The target is a STAS/SEC14 domain-containing protein from Allobacillus.

Target sequence: MFSFLKSRDDQTIALGIEGKVSQTDAERLSQYVEENFGDDQPFNVVAYMDEVESTTFKGALEGMKFDTKRWDQFQRLAFISDKDWIEAATNIGSLLPGVETKHFNKDEVEEAWGWIMEKE

Starting nanobody, numbered sequentially along the chain: QVQLVESGGGLVQAGGSLRLSCAASGFTSRIAATHWYRQAPGKEREWVAAISSDGGLTHYADSVKGRFTISRDNAKNTVYLQMNSLKPEDTAVYYCNVITREGGEVGPEYWGQGTQVTVSA

The two are predicted to dock like this:
């Protein structure tokens, strides 16, 4: 389940991710990007992950309506999760074409937002 | 040491099929994912498909969904791209891109030299 949270930056989407991730969640994210960033504005994502079922990401990936232009818009992804999720978060991030991905622990929220909001 | 060798490209008529291979060797780090990209003359390189190292996660660009299938053979350390119902707009050089990981840390990524696919009308 994706929850859209208040972001600290108008170029960044803040997501709460918990439990199962569905194709509907992926469609909601794609629509959110279209409505807020169109087809040419760059964006980042900060994802707060809690008890996520990694096997459900296949359906989410298949539900995404990202074309080549959309993937160019997606710049950085910060995962905020427990250390137990480091390998899984890195593996998921490796599947996102051209997206710079970094993992942060739950006590490193400020570092995550600092990295995301870095200019150039 | 590290080598990515693409093969299986060629000339084919529209509606035809080709199977591309990306054979990986010499890796000391764990492979996390493999991607296929393509670049047509005069265009920017575009992403085509990705597969996780265990084969459990795959995803595709909208332009190829339903026509292309990415798969892997871990015994041979090889990733395949089965391309069906080919169209002239699929004409491009196809590149294999491997993303490595060591545990939870990002390793280097690697690119192959590319294989040409030409689809005639």
């Amino acid at each position: 389940m994706f929850s859209f949270l208040k972001s600290r930056d108008d170029q960044t989407i803040a997501l709460g991710i918990e439990g199962k991730v569905s194709q509907t969640d992926a469609e909601r994210l794609s629509q959110y990007v279209e409505e807020n960033f169109g087809d040419d504005q760059p964006f980042n994502v900060v994802a707060y992950m809690d008890e996520v079922e990694s096997t459900t990401f296949k359906g989410a990936l298949e539900g995404m309506k990202f074309d080549t232009k959309r993937w160019d818009q997606f710049q950085r992804l910060a995962f905020i999760s427990d250390k137990d999720w480091i390998e899984a978060a890195t593996n998921i991030g490796s599947l996102l074409p051209g997206v710079e991905t970094k993992h942060f622990n739950k006590d490193e929220v400020e570092e995550a937002w600092g990295w995301i909001m870095e200019k150039e | 040491q590290v080598q990515l060798v693409e093969s299986g490209g060629g000339l084919v008529q529209a509606g035809g099929s080709l199977r591309l291979s990306c054979a990986a060797s010499g890796f000391t780090s764990r492979i996390a994912a493999t991607h296929w990209y393509r670049q047509a003359p005069g265009k920017e390189r575009e992403w085509v498909a990705a597969i996780s190292s265990d084969g459990g996660l795959t995803h595709y660009a909208d332009s190829v969904k339903g026509r292309f299938t990415i798969s892997r053979d871990n015994a041979k350390n090889t990733v395949y791209l089965q391309m069906n119902s080919l169209k002239p707009e699929d004409t491009a050089v196809y590149y294999c891109n491997v993303i490595t990981r060591e545990g939870g840390e990002v390793g280097p990524e690697y690119w192959g030299q590319g294989t040409q696919v030409t689809v005639s009308a």

No binding was measured, so every structure and outcome here is a computed prediction.

## Positions 33, 35, 51 and 58

Does a design with Ala33Ser, His35Trp, Ile51Tyr and Thr58Val outperform the starting nanobody, our first running best? No, its predicted binding is far worse, and it has no reliable pose.

In the original CDR1, Ala33 rests against the target's Ser94 and Leu95, while His35 hydrogen-bonds to the Ser94 backbone and packs against Leu95 and Pro97. Tryptophan may be too bulky there, though no single mutation can be blamed.

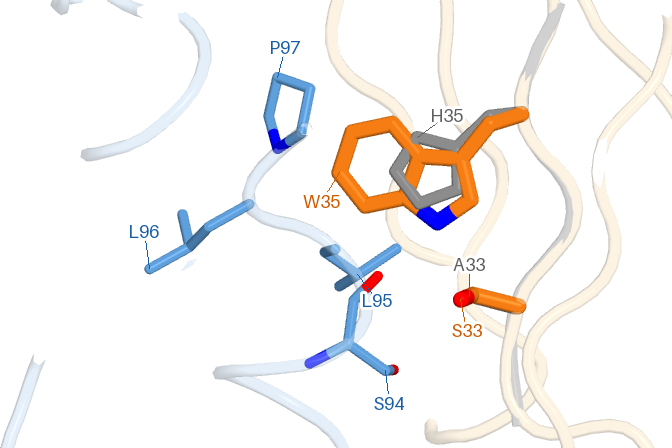
His35Trp and Ala33Ser overlaid on the earlier pose near Ser94, Leu95 and Pro97, with old side chains gray, new ones orange and target residues blue. Each close-up shows one of several predicted models, with close polar atoms joined by dashes; the text goes by what most predictions agree on, which may be fewer bonds.

## Position 50

Would Ala50Phe be a gain or a loss for binding? A large predicted loss.

Ala50, in CDR2, only grazes the target's Leu95, and the variant cannot be placed with confidence. A light contact need not mean spare room: the ring probably crowds a space that suits a methyl group.

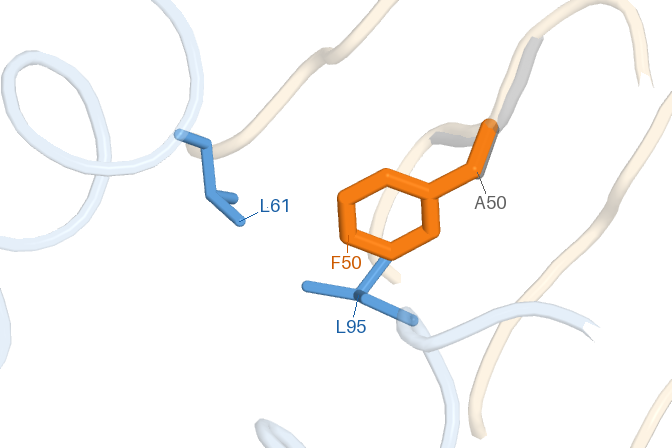
Ala50Phe overlaid on the earlier pose, beside target Leu61 and Leu95.

## Position 104

I need a binder at least as good as the running best. Does Gly104Leu clear that bar? Yes, it is predicted to surpass it, and becomes the running best.

Gly104, in CDR3, offers only a backbone hydrogen bond to the target's Thr90. Leucine keeps that bond and also packs against Ile86 on the same helix. Pairing these hydrophobic side chains plausibly explains the gain.

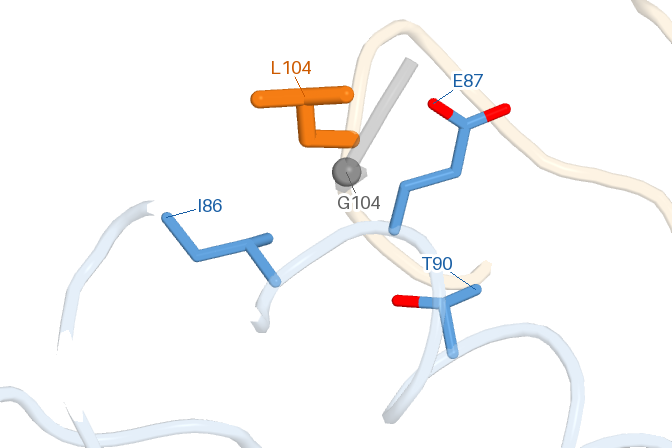
Gly104Leu with target Ile86, Glu87 and Thr90.

## Position 106

Is it fair to say that Val106Ile outperforms the running best? No, predicted binding is on par, so valine stays.

This CDR3 residue trades packing against the target's Thr90 for packing against Gly93 and Ser94. The binder's Lys65 also gains a hydrogen bond to the backbone of target Met64. The extra carbon seems to relocate contact without improving the fit.

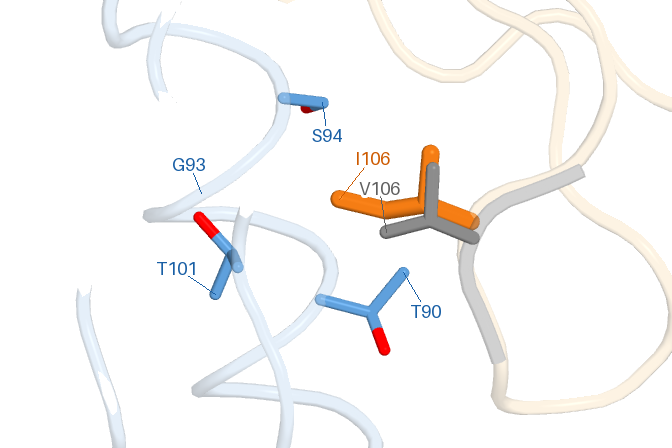
Val106Ile with target Thr90, Gly93 and Ser94.

## Position 57

Would Leu57His help or hurt binding? It hurts badly in the prediction, leaving no convincing pose.

Leu57, in CDR2, lies against the target's Lys58 and Leu95. Lysine has a long hydrocarbon stem, so both can act as greasy partners, and a flat, polar imidazole probably suits them poorly.

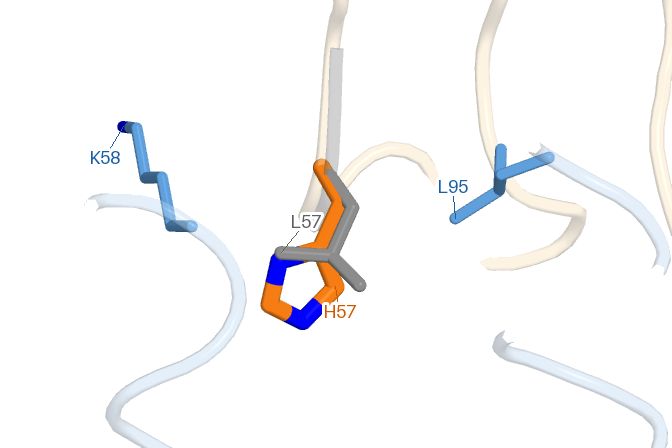
Leu57His overlaid on the earlier pose, beside target Lys58 and Leu95.

## Arginine at 104

Does Leu104Arg at least equal the running best? Yes, it matches it in predicted binding, though Leu104 stays.

Arginine still packs against the target's Ile86. It no longer bonds to Thr90, but gains packing and a backbone hydrogen bond with His103, a hydrogen bond to Asn105 and a salt bridge with Glu108. Among other changes, the binder's Glu46 and Trp47 lose their packing against target Thr68 and Trp71, so gains and losses may cancel.

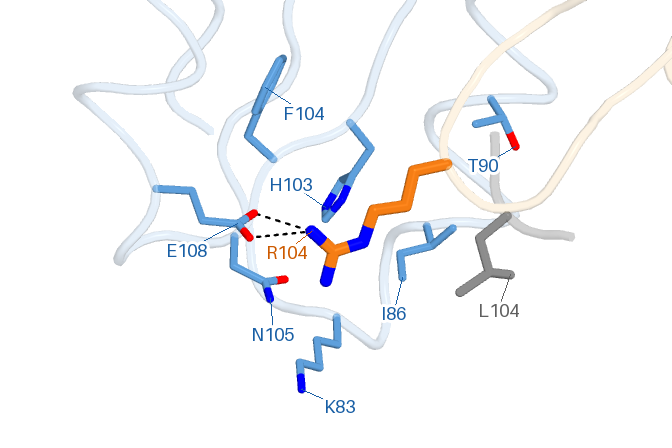
Leu104Arg, with the old binder overlaid on the new pose, near target Ile86, His103, Asn105 and Glu108.

## Asparagine at 104

Does Leu104Asn bind better than the running best? No, the two are computed to be about level, and leucine is kept.

Asparagine preserves both the packing against target Ile86 and the backbone bond to Thr90, while the binder's Leu57 and Val106 pick up contacts with target Leu61 and Ser94. Reaching Ile86 may matter more than being hydrophobic.

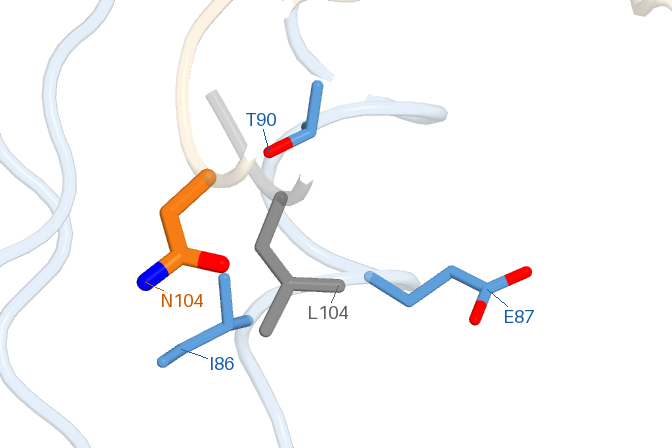
Leu104Asn with target Ile86, Glu87 and Thr90.

## Methionine at 104

Is Leu104Met a gain or a loss? Neither, according to the prediction, so the running best stands.

Methionine holds the same contacts with the target's Ile86 and Thr90 and also touches Glu87. This flexible side chain appears to do leucine's job, with no evident reward for the extra contact.

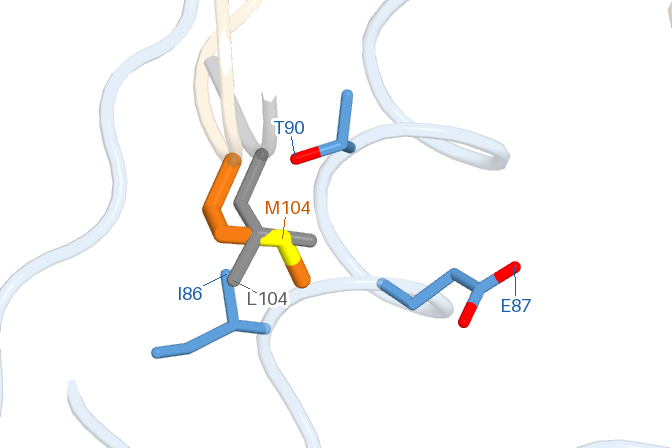
Leu104Met with target Ile86, Glu87 and Thr90.

## Position 51

If I need to match the running best, will Ile51Gly do? Yes, its predicted binding is about the same, though it is not carried forward.

Position 51, in CDR2, only brushes the target's Leu95 with either residue. Removing the whole side chain has little effect, which suggests that it contributes little to the interface.

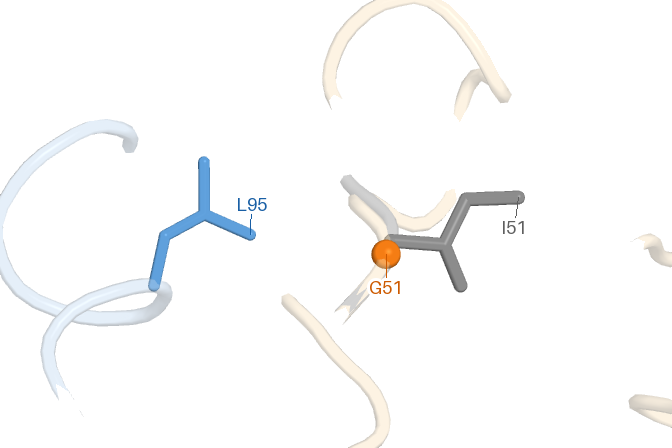
Ile51Gly near target Leu95.

## Positions 51, 56, 57 and 104

Does combining Ile51Leu, Gly56Phe, Leu57Met and Leu104Glu beat the running best? No, modelled binding is comparable, and none is adopted.

Met57 keeps leucine's contacts with the target's Lys58 and Leu95 and adds target Phe57. Glu104 retains the Ile86 packing and Thr90 bond. Positions 51 and 56 remain peripheral, and the binder's Ala33 loses its packing against Leu95. The main contacts survive, although opposing effects could be hidden within the group.

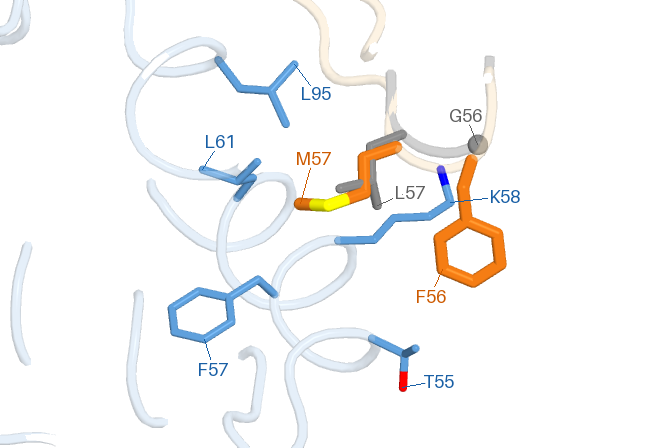
Leu57Met and Gly56Phe with target Phe57, Lys58 and Leu95.

## Position 59

Would binding gain or lose from His59Asp? It is predicted to lose heavily, with no dependable pose.

His59, in CDR2, packs against the target's Leu61 and Trp71 and hydrogen-bonds to the Leu95 backbone. Aspartate lacks the ring and would put a negative charge among hydrophobic residues. It also cannot normally donate a hydrogen bond, which may add to the cost.

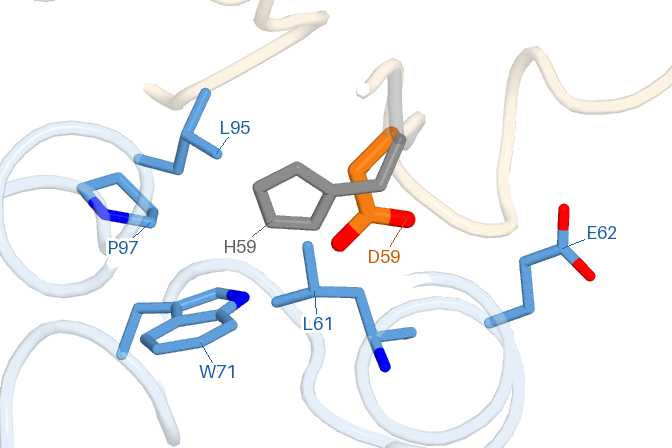
His59Asp overlaid on the earlier pose, near target Leu61, Trp71 and Leu95.

## Positions 30, 51, 104 and 105

Is a design with Arg30His, Ile51Glu, Leu104Phe and Glu105Lys at least as good as the running best? No, its predicted binding falls short.

Arg30, in CDR1, only skims the target's Glu87 in the running best, and histidine makes no lasting contact. Phe104 packs against Ile86 and Glu87 and keeps the Thr90 bond, positions 51 and 105 stay marginal, and the binder's Arg101 gains a salt bridge with Glu87. These contacts do not explain the decline.

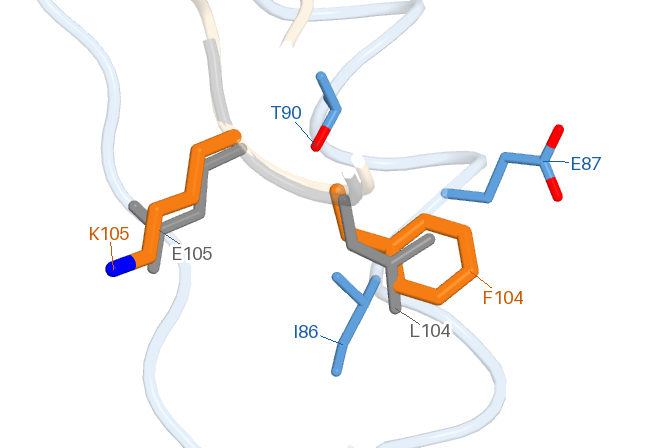
Leu104Phe and Glu105Lys with target Ile86, Glu87 and Thr90.

## Positions 32, 51, 52 and 99

Can Ala32Leu, Ile51Ser, Ser52Phe and Ile99Val together outperform the running best? No, they underperform by a wide margin in the prediction, and no pose is trustworthy.

Before mutation, Ser52 in CDR2 sits against the target's Leu95 and Ile99 in CDR3 against Ser94, while Ala32 and Ile51 make only faint contact. Phenylalanine could overfill the serine's place and valine could loosen the packing, but their effects cannot be separated.

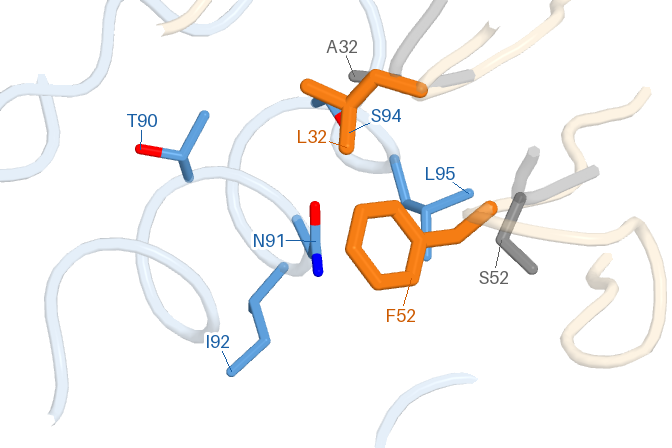
Ser52Phe and Ala32Leu overlaid on the earlier pose, near target Thr90, Ser94 and Leu95.

## Position 35

Is His35Ser a gain or a loss for binding? A large computed loss, with no credible pose.

Serine is probably too short to replace the histidine's hydrogen bond to the backbone of target Ser94, or its packing against Leu95 and Pro97. Together with the earlier design containing tryptophan here, this suggests a need for histidine's particular size and bonding geometry.

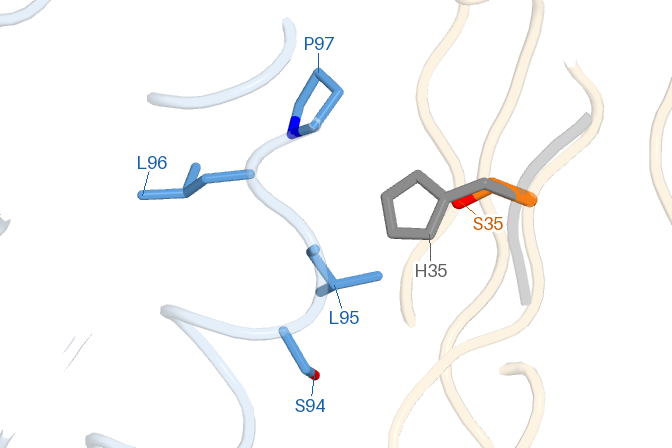
His35Ser overlaid on the earlier pose, near target Ser94, Leu95 and Pro97.

## Positions 51, 99, 101 and 104

With the running best as my minimum, does a design with Ile51Val, Ile99Ala, Arg101Lys and Leu104Ser qualify? No, it is predicted to fall far short, and its placement is uncertain.

Three of the mutations alter CDR3 contacts: Ile99 with the target's Ser94, Arg101 with Thr90 and Asn91, and Leu104 with Ile86. Shortening positions 99 and 104 together may remove too much packing, though neither change is tested alone.

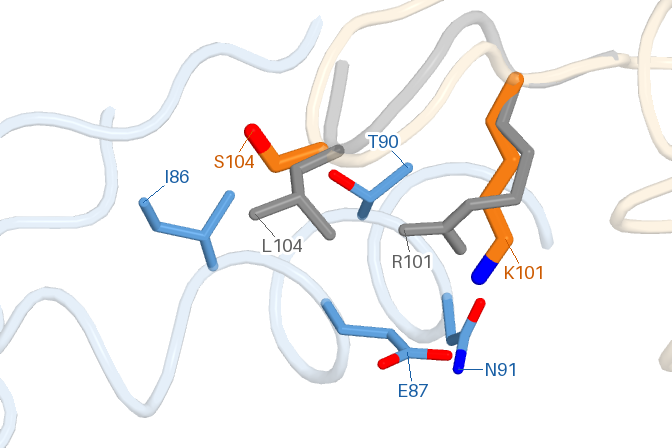
Arg101Lys and Leu104Ser overlaid on the earlier pose, near target Ile86, Thr90 and Asn91.

## Positions 32, 57, 101 and 109

Do Ala32Ile, Leu57Val, Arg101Ala and Glu109Ser together outperform the running best? Yes, predicted binding improves, and all four pass into the new running best.

In CDR1, Ile32 packs against the target's Thr90 and Ser94, where alanine hardly reached Ser94. Val57 keeps the contacts with Lys58 and Leu95. Ala101 gives up arginine's hydrogen bond to Asn91 and most of its Thr90 contact, and the binder's Ala33 no longer packs against Leu95. Position 109 has no stable target contact either way. The new packing at 32 is a plausible contributor, but the credit belongs to the group.

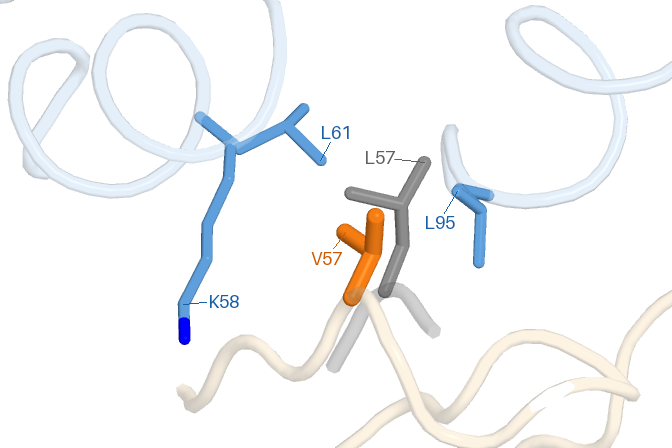
Leu57Val with target Lys58, Leu61 and Leu95.

## Position 106 again

Would Val106Ile be a gain or a loss on this running best? A large predicted loss, so valine stays.

Val106 now only grazes the target's Thr90, whereas isoleucine packs against Leu95 in a shifted pose. The binder loses Arg30's salt bridge with Glu87, Ile32's packing against Thr90 and His59's packing against Trp71. Since this mutation was neutral earlier, its effect appears to depend on the surrounding residues, perhaps because Ile32 now occupies the same stretch of helix.

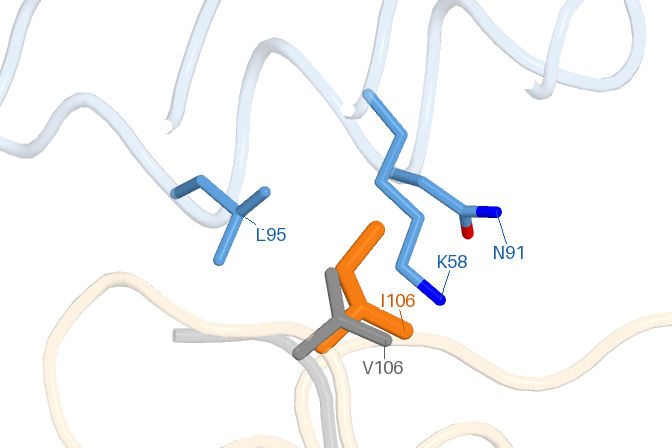
Val106Ile, with the old binder overlaid on the new pose, near target Lys58, Asn91 and Leu95.

## Tyrosine at 104

Does Leu104Tyr meet the bar set by the running best? No, its modelled binding is weaker, and leucine remains.

In this background Leu104 packs against the target's Ile86 and Glu87. Tyrosine keeps Ile86 and the backbone bond to Thr90 but loses Glu87. A rigid ring may fit less well, although the earlier phenylalanine design also fell behind while touching Glu87, so that contact is an incomplete explanation.

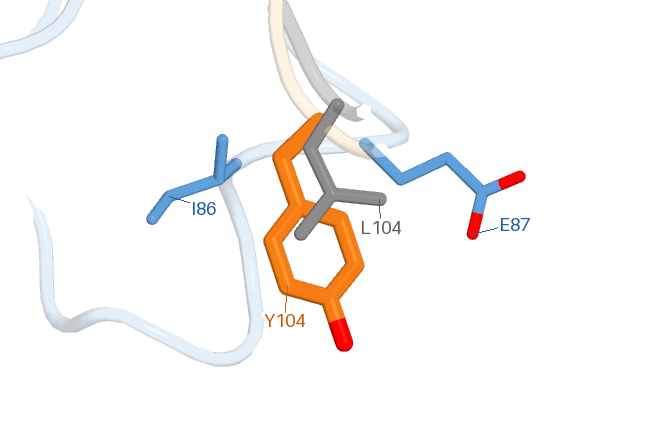
Leu104Tyr with target Ile86 and Glu87.

## What the target wants

The best design overall carries Ala32Ile, Leu57Val, Arg101Ala, Gly104Leu and Glu109Ser. It is predicted to bind far better than the starting nanobody, with moderate confidence in its interface.

Final sequence: QVQLVESGGGLVQAGGSLRLSCAASGFTSRIIATHWYRQAPGKEREWVAAISSDGGVTHYADSVKGRFTISRDNAKNTVYLQMNSLKPEDTAVYYCNVITAEGLEVGPSYWGQGTQVTVSA

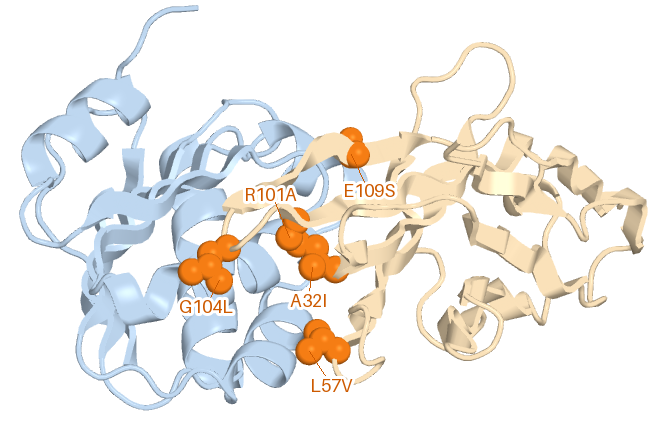
The final complex, with the target pale blue, the binder pale orange and side chains that differ from the start as orange spheres.

The predictions favor a close fit around the target's Ser94, Leu95 and Pro97. Binder histidines at 35 and 59 each combine ring packing with a hydrogen bond to the target backbone. Around them, the favored residues are small at 33, 50 and 52 and aliphatic at 57 and 99, although 33, 52 and 99 were changed only in groups. The framework's Trp47, never varied, packs against target Trp71 and Pro97.

Along the target helix from Ile86 to Ser94, the predictions favor a non-aromatic side chain at binder position 104 that reaches Ile86, with leucine as good as any tried. The best design also places Ile32 against Thr90 and Ser94, and pairs Arg30 with Glu87. Position 51 appears tolerant.

The predictions argue against bulk at 50, histidine at 57, serine at 35, aspartate at 59, tyrosine at 104 and, in the final background, isoleucine at 106. Added contacts appear to help only when the existing fit survives them.